Client: The target is a thioesterase from Phnomibacter, possibly just one domain: MPRIKIPQLSHYPFSVDIPVRISDLNYADHVGNDSFLSIMHDARMLYLMSRGYSEMNVEGFGLIMADAGVEYKAQLKYGDVVKVEVGLDDFSSVGFDVYYRLTVQRNGQHKIAALGKTGMVLFDFQAQKMTPISDELKARLIG

The starting nanobody, numbered sequentially, is: EVQLVESGGGVVQPGGSLRLSCVASRINLSYRSMAWYRQTPGNQRDWLATILSDGREFYADSVKGRFTVSRDNAKNTVYLQMNSLRPEDTALYYCRDVEGGYWGQGTLVTVSS

Structure prediction before any mutation:
């Protein structure tokens, strides 16, 4: 089975700096592989906030995650500040992908630490079903 | 119902400072992620800063290093300290309870010489 390859987008409309916390580290003093997903989650949450939303409230609906993938390229350690660039792509009738590019400064250069992707589905919790993403909502999500 | 009331806006010269307050009623802010936004006429609201329920703070690039978000849970209040103000910071400023979707009515900040 080939390795997971996460494409980079040509443009990321959002970025945020997320400092590595001591709680992100594994016993080997590096950010644990599971902690990359937590950093991506923080960035996704902030992306949604920048559009006036939250994961549980996108114009009255919620987002649920259908899948996730991470391509690890470099280790992160305590003291690092991770720049997380976020963009949306691959819209379907009920969902979209969130793409993440995690970079860190090393010797004055930006170095990619990871590339990530999460598949998100718009969900109506009252009706208990997936719900369509209108063209107008797509435009507001993209910003 | 839930109310968020912003205050502290006013007229200030470029390079000046203001501190905005957002007082909440009928919700407990200690369990909430709170955010500040601003809006100029004819434009959508721009996100500026978020303070998470766990105390972590995040900032838009346009205000990083100049603005600081904070909270005082005893007063059920969130603050936005704005330093080194520029004319382009002139806007109506809003706080928001992100999870609940509640907005305040806004407080006007004018930066002009």
């Amino acid at each position: 089975m080939p390795r997971i390859k996460i494409p980079q987008l040509s443009h990321y409309p959002f970025s945020v700096d997320i400092p590595v916390r001591i709680s992100d580290l594994n016993y080997a003093d590096h950010v644990g592989n599971d902690s990359f997903l937590s950093i991506m989650h923080d960035a996704r949450m902030l992306y949604l906030m920048s559009r006036g939303y939250s994961e549980m409230n996108v114009e009255g609906f919620g987002l649920i995650m259908a899948d996730a993938g991470v391509e690890y390229k470099a280790q992160l350690k305590y003291g690092d500040v991770v720049k997380v660039e976020v963009g949306l792509d691959d819209f379907s009738s009920v969902g979209f992908d969130v793409y993440y590019r995690l970079t860190v400064q090393r010797n004055g250069q930006h170095k990619i630490a990871a590339l990530g992707k999460t598949g998100m589905v718009l969900f109506d919790f009252q009706a208990q079903k997936m719900t369509p993403i209108s063209d107008e909502l797509k435009a507001r999500l993209i910003g | 119902e839930v109310q968020l009331v912003e205050s502290g806006g006013g007229v200030v010269q470029p390079g000046g400072s203001l501190r905005l307050s957002c007082v909440a009623s009928r919700i407990n802010l200690s369990y909430r992620s709170m955010a500040w936004y601003r809006q100029t006429p004819g434009n959508q609201r721009d996100w500026l800063a978020t303070i998470l329920s766990d105390g972590r703070e995040f900032y838009a690039d346009s205000v990083k290093g100049r603005f600081t978000v904070s909270r005082d849970n005893a007063k059920n209040t969130v603050y936005l300290q704005m330093n080194s103000l520029r004319p382009e910071d002139t806007a109506l400023y809003y706080c928001r309870d992100v999870e609940g979707g509640y907005w305040g009515q806004g407080t006007l900040v004018t930066v002009s010489s």

Consultant: None of these binders has been made or assayed; every structure and binding effect is a prediction.

Client: What about F to A at position 58 and E to D at position 99 of the binder?

Consultant: F58, in CDR2, rests on the target's V16, I18 and L46, while E99, in CDR3, grazes its S54 and N57. The mutant is inferior by the score. D99 hydrogen-bonds to target S54, but A58 reaches only L46, so lost hydrophobic contact may outweigh the gain.

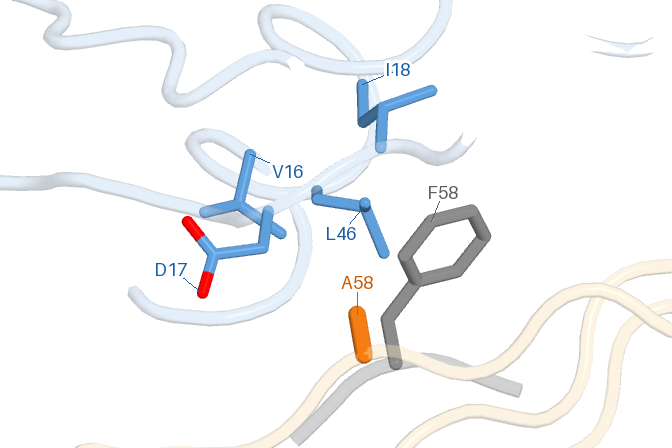
F to A at position 58 beside target V16, I18 and L46, with the old side chain gray, the new orange and the target blue. These views use one predicted model apiece and draw its polar contacts as dashes; the description keeps to bonds found in a majority of the models.

Client: And L to Y at position 52 with R to V at position 96?

Consultant: L52, in CDR2, lies against target M45; R96, in CDR3, touches target G52 and hydrogen-bonds to its backbone. Predicted binding is essentially unchanged, so the baseline stays. V96 loses contact, while Y52 bonds to the backbone of target D42 and binder D54 forms a salt bridge with target R21. Gains and losses may cancel.

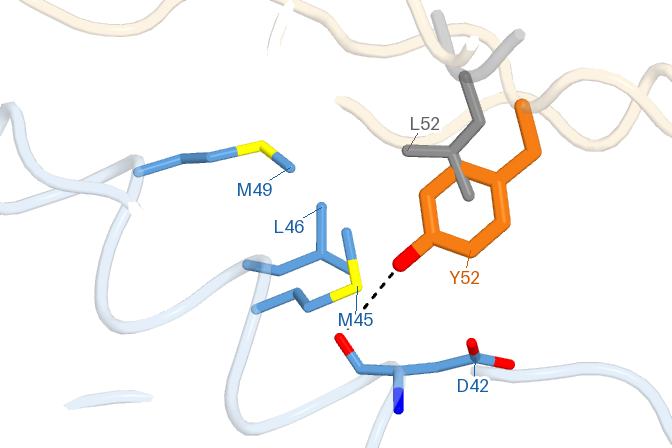
L to Y at position 52, near target D42, M45 and L46.

Client: Suppose R to S at position 32 accompanies F to A at position 58 and E to D at position 99.

Consultant: R32, in CDR1, has no lasting contact; F58 covers the target's hydrophobic patch and E99 skims its loop. The calculation disfavors this mutant. Neither S32 nor D99 holds the target, and A58 keeps only target L46, apparently leaving the lost packing uncompensated.

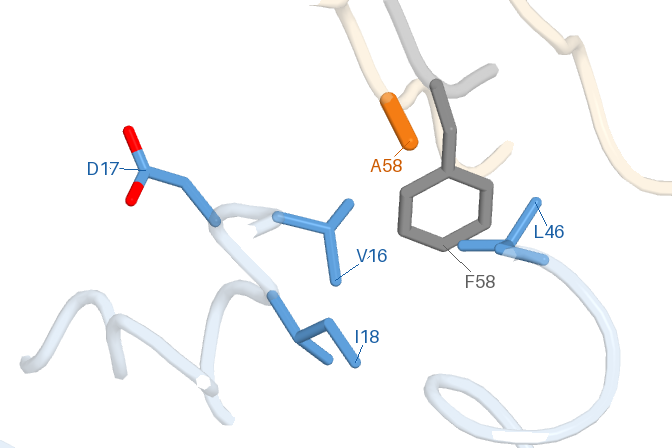
F to A at position 58, near target V16, I18 and L46.

Client: What about F to I at position 58 with V to T at position 98?

Consultant: F58 sits on that same patch, and V98, in CDR3, meets target M49. Predicted binding is sharply reduced, with no reliable placement of the nanobody. Branched isoleucine may fit poorly, or polar threonine may suit methionine less well.

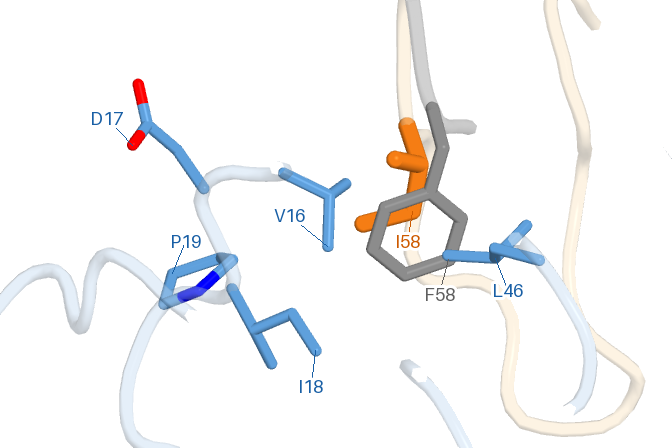
F to I at position 58, near target V16, I18 and L46.

Client: And S to T at position 33, F to I at position 58 and E to Q at position 99?

Consultant: S33, in CDR1, brushes target M49, F58 covers the patch, and E99 skims target S54 and N57. This mutant is far inferior by the score and has no dependable pose. Its shared I58 makes that residue a suspect, though never an isolated one.

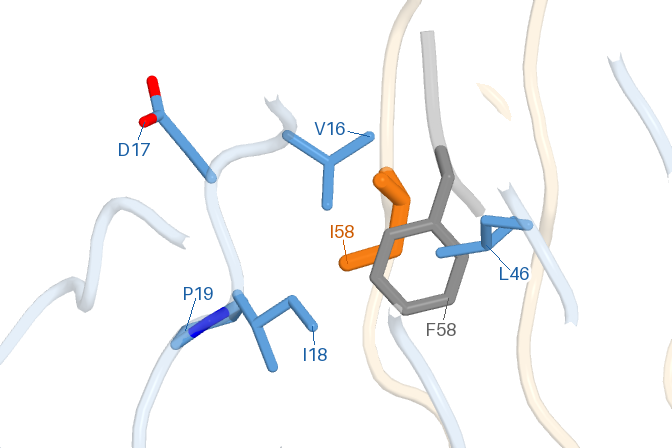
F to I at position 58, with target V16, I18, P19 and L46.

Client: How about D to Y at position 54, F to L at position 58 and R to Q at position 96?

Consultant: Binder D54, in CDR2, has no stable partner, F58 lies on the patch, and R96 bonds to target G52. The calculation strongly disfavors the combination. Its binding mode is uncertain, so contacts cannot explain why.

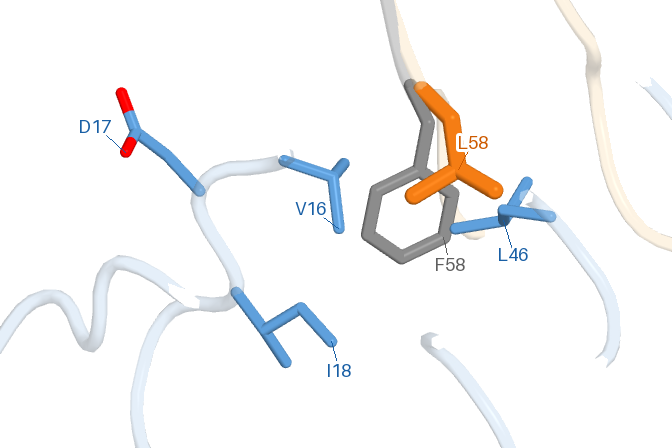
F to L at position 58, overlaid on the baseline pose near target V16, I18 and L46.

Client: What of R to E at position 56 with E to T at position 99?

Consultant: R56, in CDR2, forms a salt bridge with target D42 and leans on target R21 despite their like charges; E99 makes only glancing contact. Predicted binding is greatly reduced, and no convincing pose emerges. Glutamate would plausibly repel D42, although T99 may contribute.

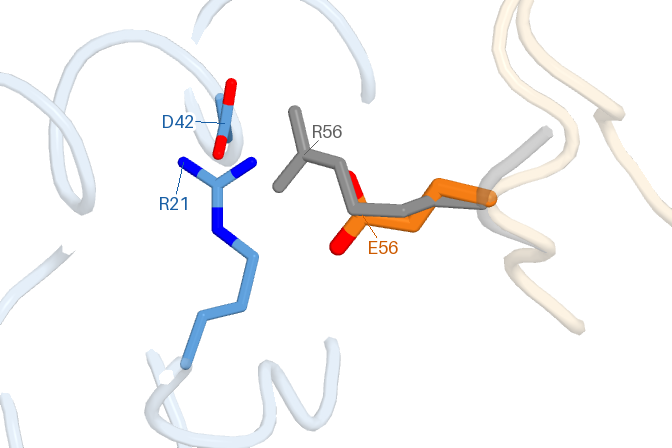
R to E at position 56, overlaid on the baseline pose near target R21 and D42.

Client: And D to S at position 54, F to A at position 58 and E to D at position 99?

Consultant: D54 lacks a steady partner, F58 covers the patch, and E99 grazes the loop. This mutant is superior by the score and becomes the baseline. Binder S54 hydrogen-bonds to target D42 and, through backbone, to R21. A58 retains target L46, and D99 bonds to target S54 and touches M56. Binder S33 now packs against target M49, and L52 adds target D42 and L46.

Only position 54 distinguishes this from the first mutant, so serine makes the difference in this background. It probably helps by replacing a negative charge near target D42 with a hydrogen-bond donor.

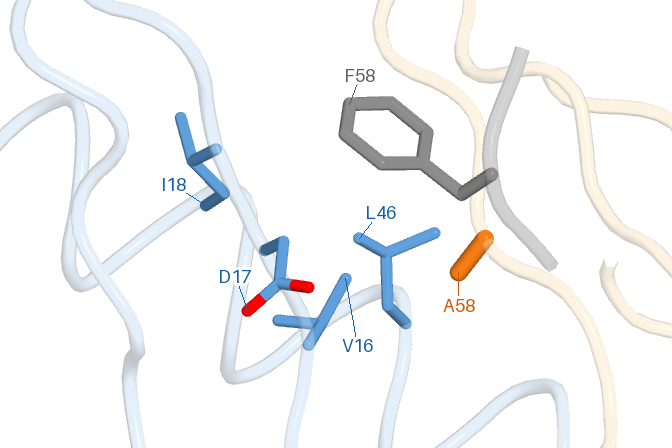
F to A at position 58, beside target V16, I18 and L46.

Client: From there, what about L to T at position 52 and D to E at position 99?

Consultant: L52 nestles against target D42, M45 and L46; D99 engages target S54 and M56. The mutant is heavily disfavored by the calculation, with no trustworthy pose. Threonine may supply too little hydrophobic surface, or glutamate may overreach the hydrogen bond.

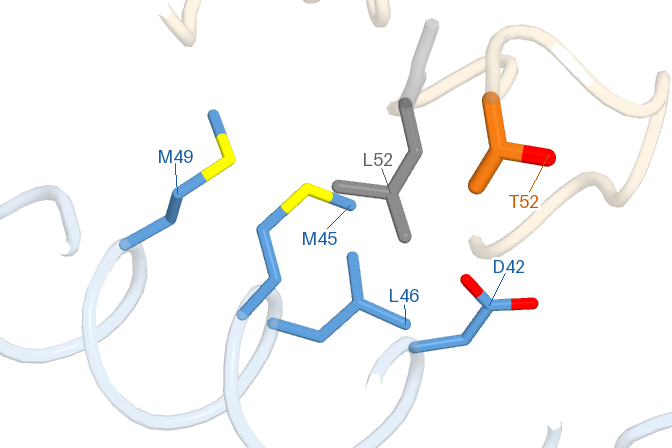
L to T at position 52, near target D42, M45 and L46.

Client: And N to I at position 28 with R to L at position 56?

Consultant: N28, in CDR1, has no persistent contact. R56 now touches target I18 and R21, bonds to the P19 backbone, and forms salt bridges with D24 and D42. Predicted binding is reduced. I28 remains uninvolved, and L56 offers only packing, against target I18, D42 and L46. Binder S54 also loses its bond to target D42, and D99 loses target M56. The missing polar network is the likely cost.

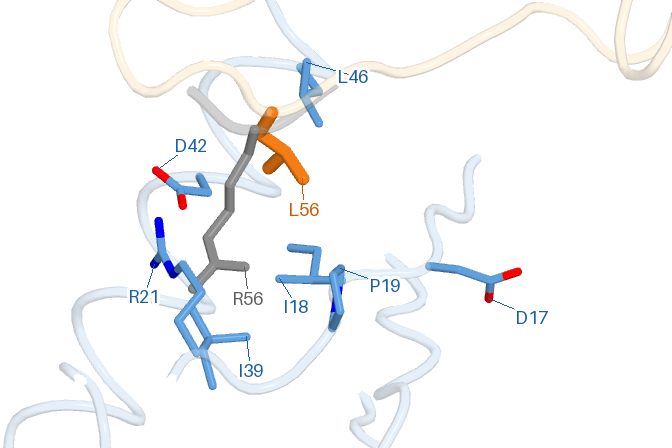
R to L at position 56, among target I18, P19, R21, D42 and L46.

Client: How about T to F at position 50, A to F at position 58 and G to S at position 101?

Consultant: T50, in CDR2, contacts target L46 and M49, A58 touches L46, and G101, in CDR3, skims target N57. By the score, the mutant is much inferior. The pose shifts: both phenylalanines reach target M45 and S101 bonds to N57, but binder S33 loses target M49, L52 loses target D42 and L46, and binder D61 approaches like-charged target D17. The two rings may crowd the interface.

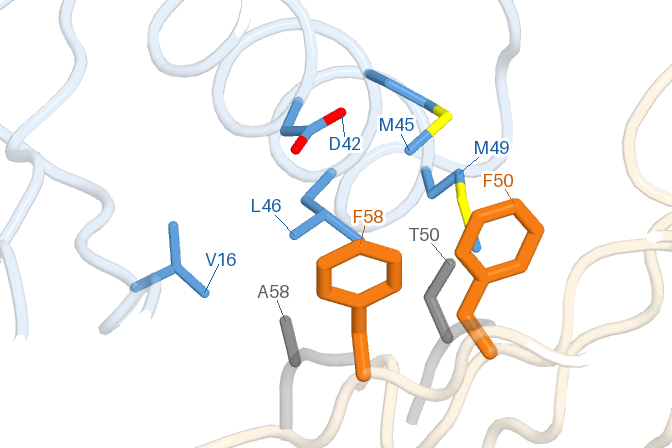
T to F at position 50 and A to F at position 58, near target M45, L46 and M49.

Client: What about S to M at position 33, L to Y at position 52 and S to T at position 54?

Consultant: S33 meets target M49, L52 lies along the same helix, and binder S54 bonds to target R21 and D42. Predicted binding is markedly reduced, leaving the pose unresolved. Three enlargements together may be too much, though Y52 was tolerated in an earlier combination.

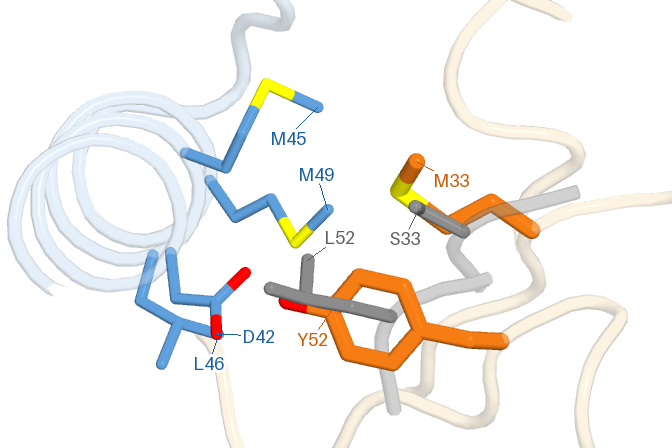
L to Y at position 52 and S to M at position 33, near target D42, M45, L46 and M49.

Client: And L to I at position 52 with G to D at position 101?

Consultant: L52 contacts target D42, M45 and L46, while G101 brushes target N57. The calculation favors this mutant, making it the baseline. Both new residues keep the same partners, while binder Y37 loses its bond to the target M49 backbone and T50 loses target L46. The contacts do not explain the gain.

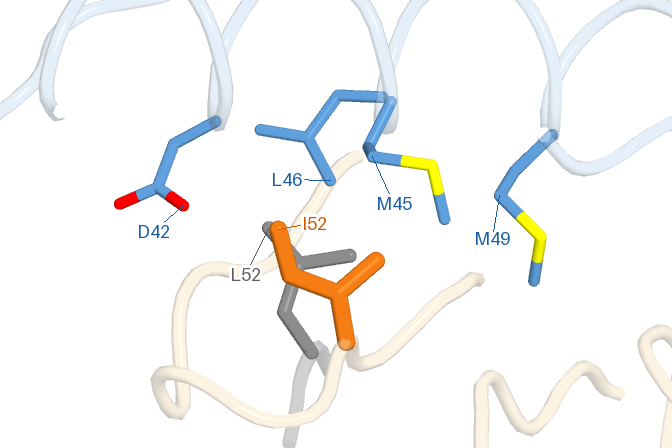
L to I at position 52, against target D42, M45 and L46.

Client: What about S to N at position 33 with G to Y at position 100?

Consultant: S33 touches target M49; G100, in CDR3, has no regular contact. Predicted binding is improved, and both substitutions join the baseline. N33 spans target M45 and M49, and Y100 rests on target M56. Covering more methionine surface probably helps, though neither substitution is assessed alone.

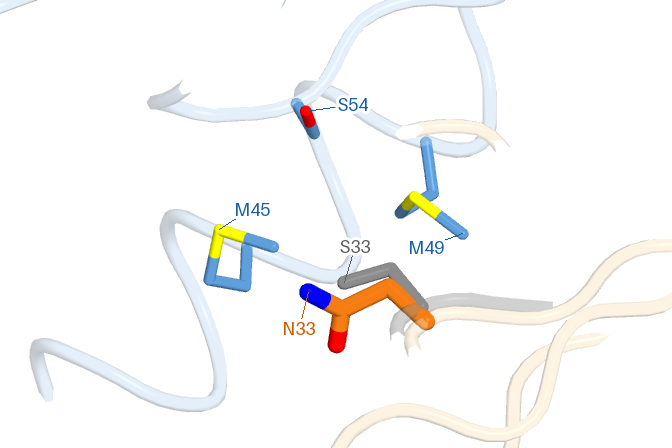
S to N at position 33, near target M45 and M49.

Client: And N to I at position 33, V to I at position 98 and D to N at position 99?

Consultant: N33 covers target M45 and M49. V98 meets target M49 and Y53, with a backbone hydrogen bond to N57, and D99 engages target S54 and M56. The mutant is strongly disfavored by the calculation and cannot be placed confidently. Crowding near M49 or the lost charge could be responsible.

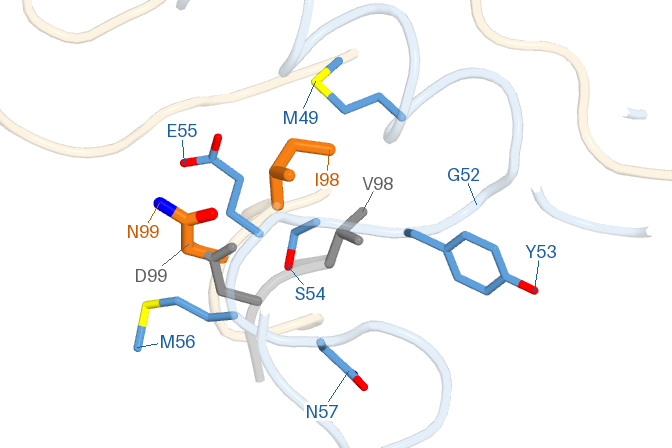
V to I at position 98 and D to N at position 99, near target M49, Y53, S54, M56 and N57.

Client: Which design is best overall?

Consultant: The baseline carrying N33, I52, S54, A58, D99, Y100 and D101 is far superior to the start by the score, with a confidently modelled interface: EVQLVESGGGVVQPGGSLRLSCVASRINLSYRNMAWYRQTPGNQRDWLATIISSGREAYADSVKGRFTVSRDNAKNTVYLQMNSLRPEDTALYYCRDVDYDYWGQGTLVTVSS

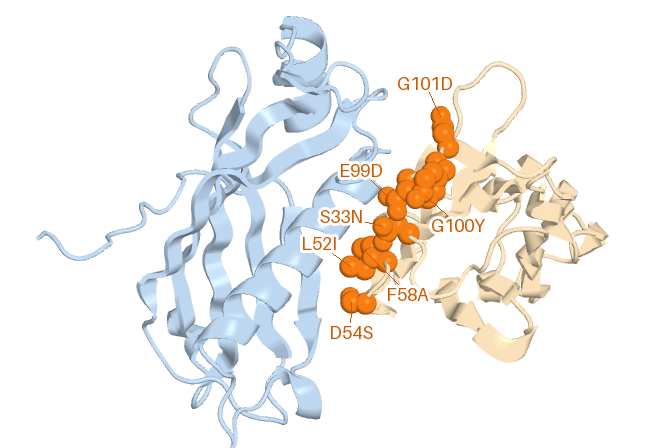
The final complex, with the target pale blue, the binder pale orange and side chains differing from the start as orange spheres.

Client: What does this target want from a binder?

Consultant: The predictions favor small to medium side chains over the target's M45, L46 and M49, supplied by binder N33, T50, I52, A58 and V98, with framework W47 on target S50. Around target R21, D24 and D42, they favor a small hydrogen-bond donor at binder position 54 and arginine at 56. Along the target loop, they favor binder D99 bonding to S54 and an aromatic Y100 on M56, while binder R96 holds the G52 backbone.

They disfavor removing R56, shrinking position 58 without S54 alongside, and adding several bulky residues over the helix. Mutants with I58, L58 or T52 also fare poorly, but most of these lessons rest on combined substitutions.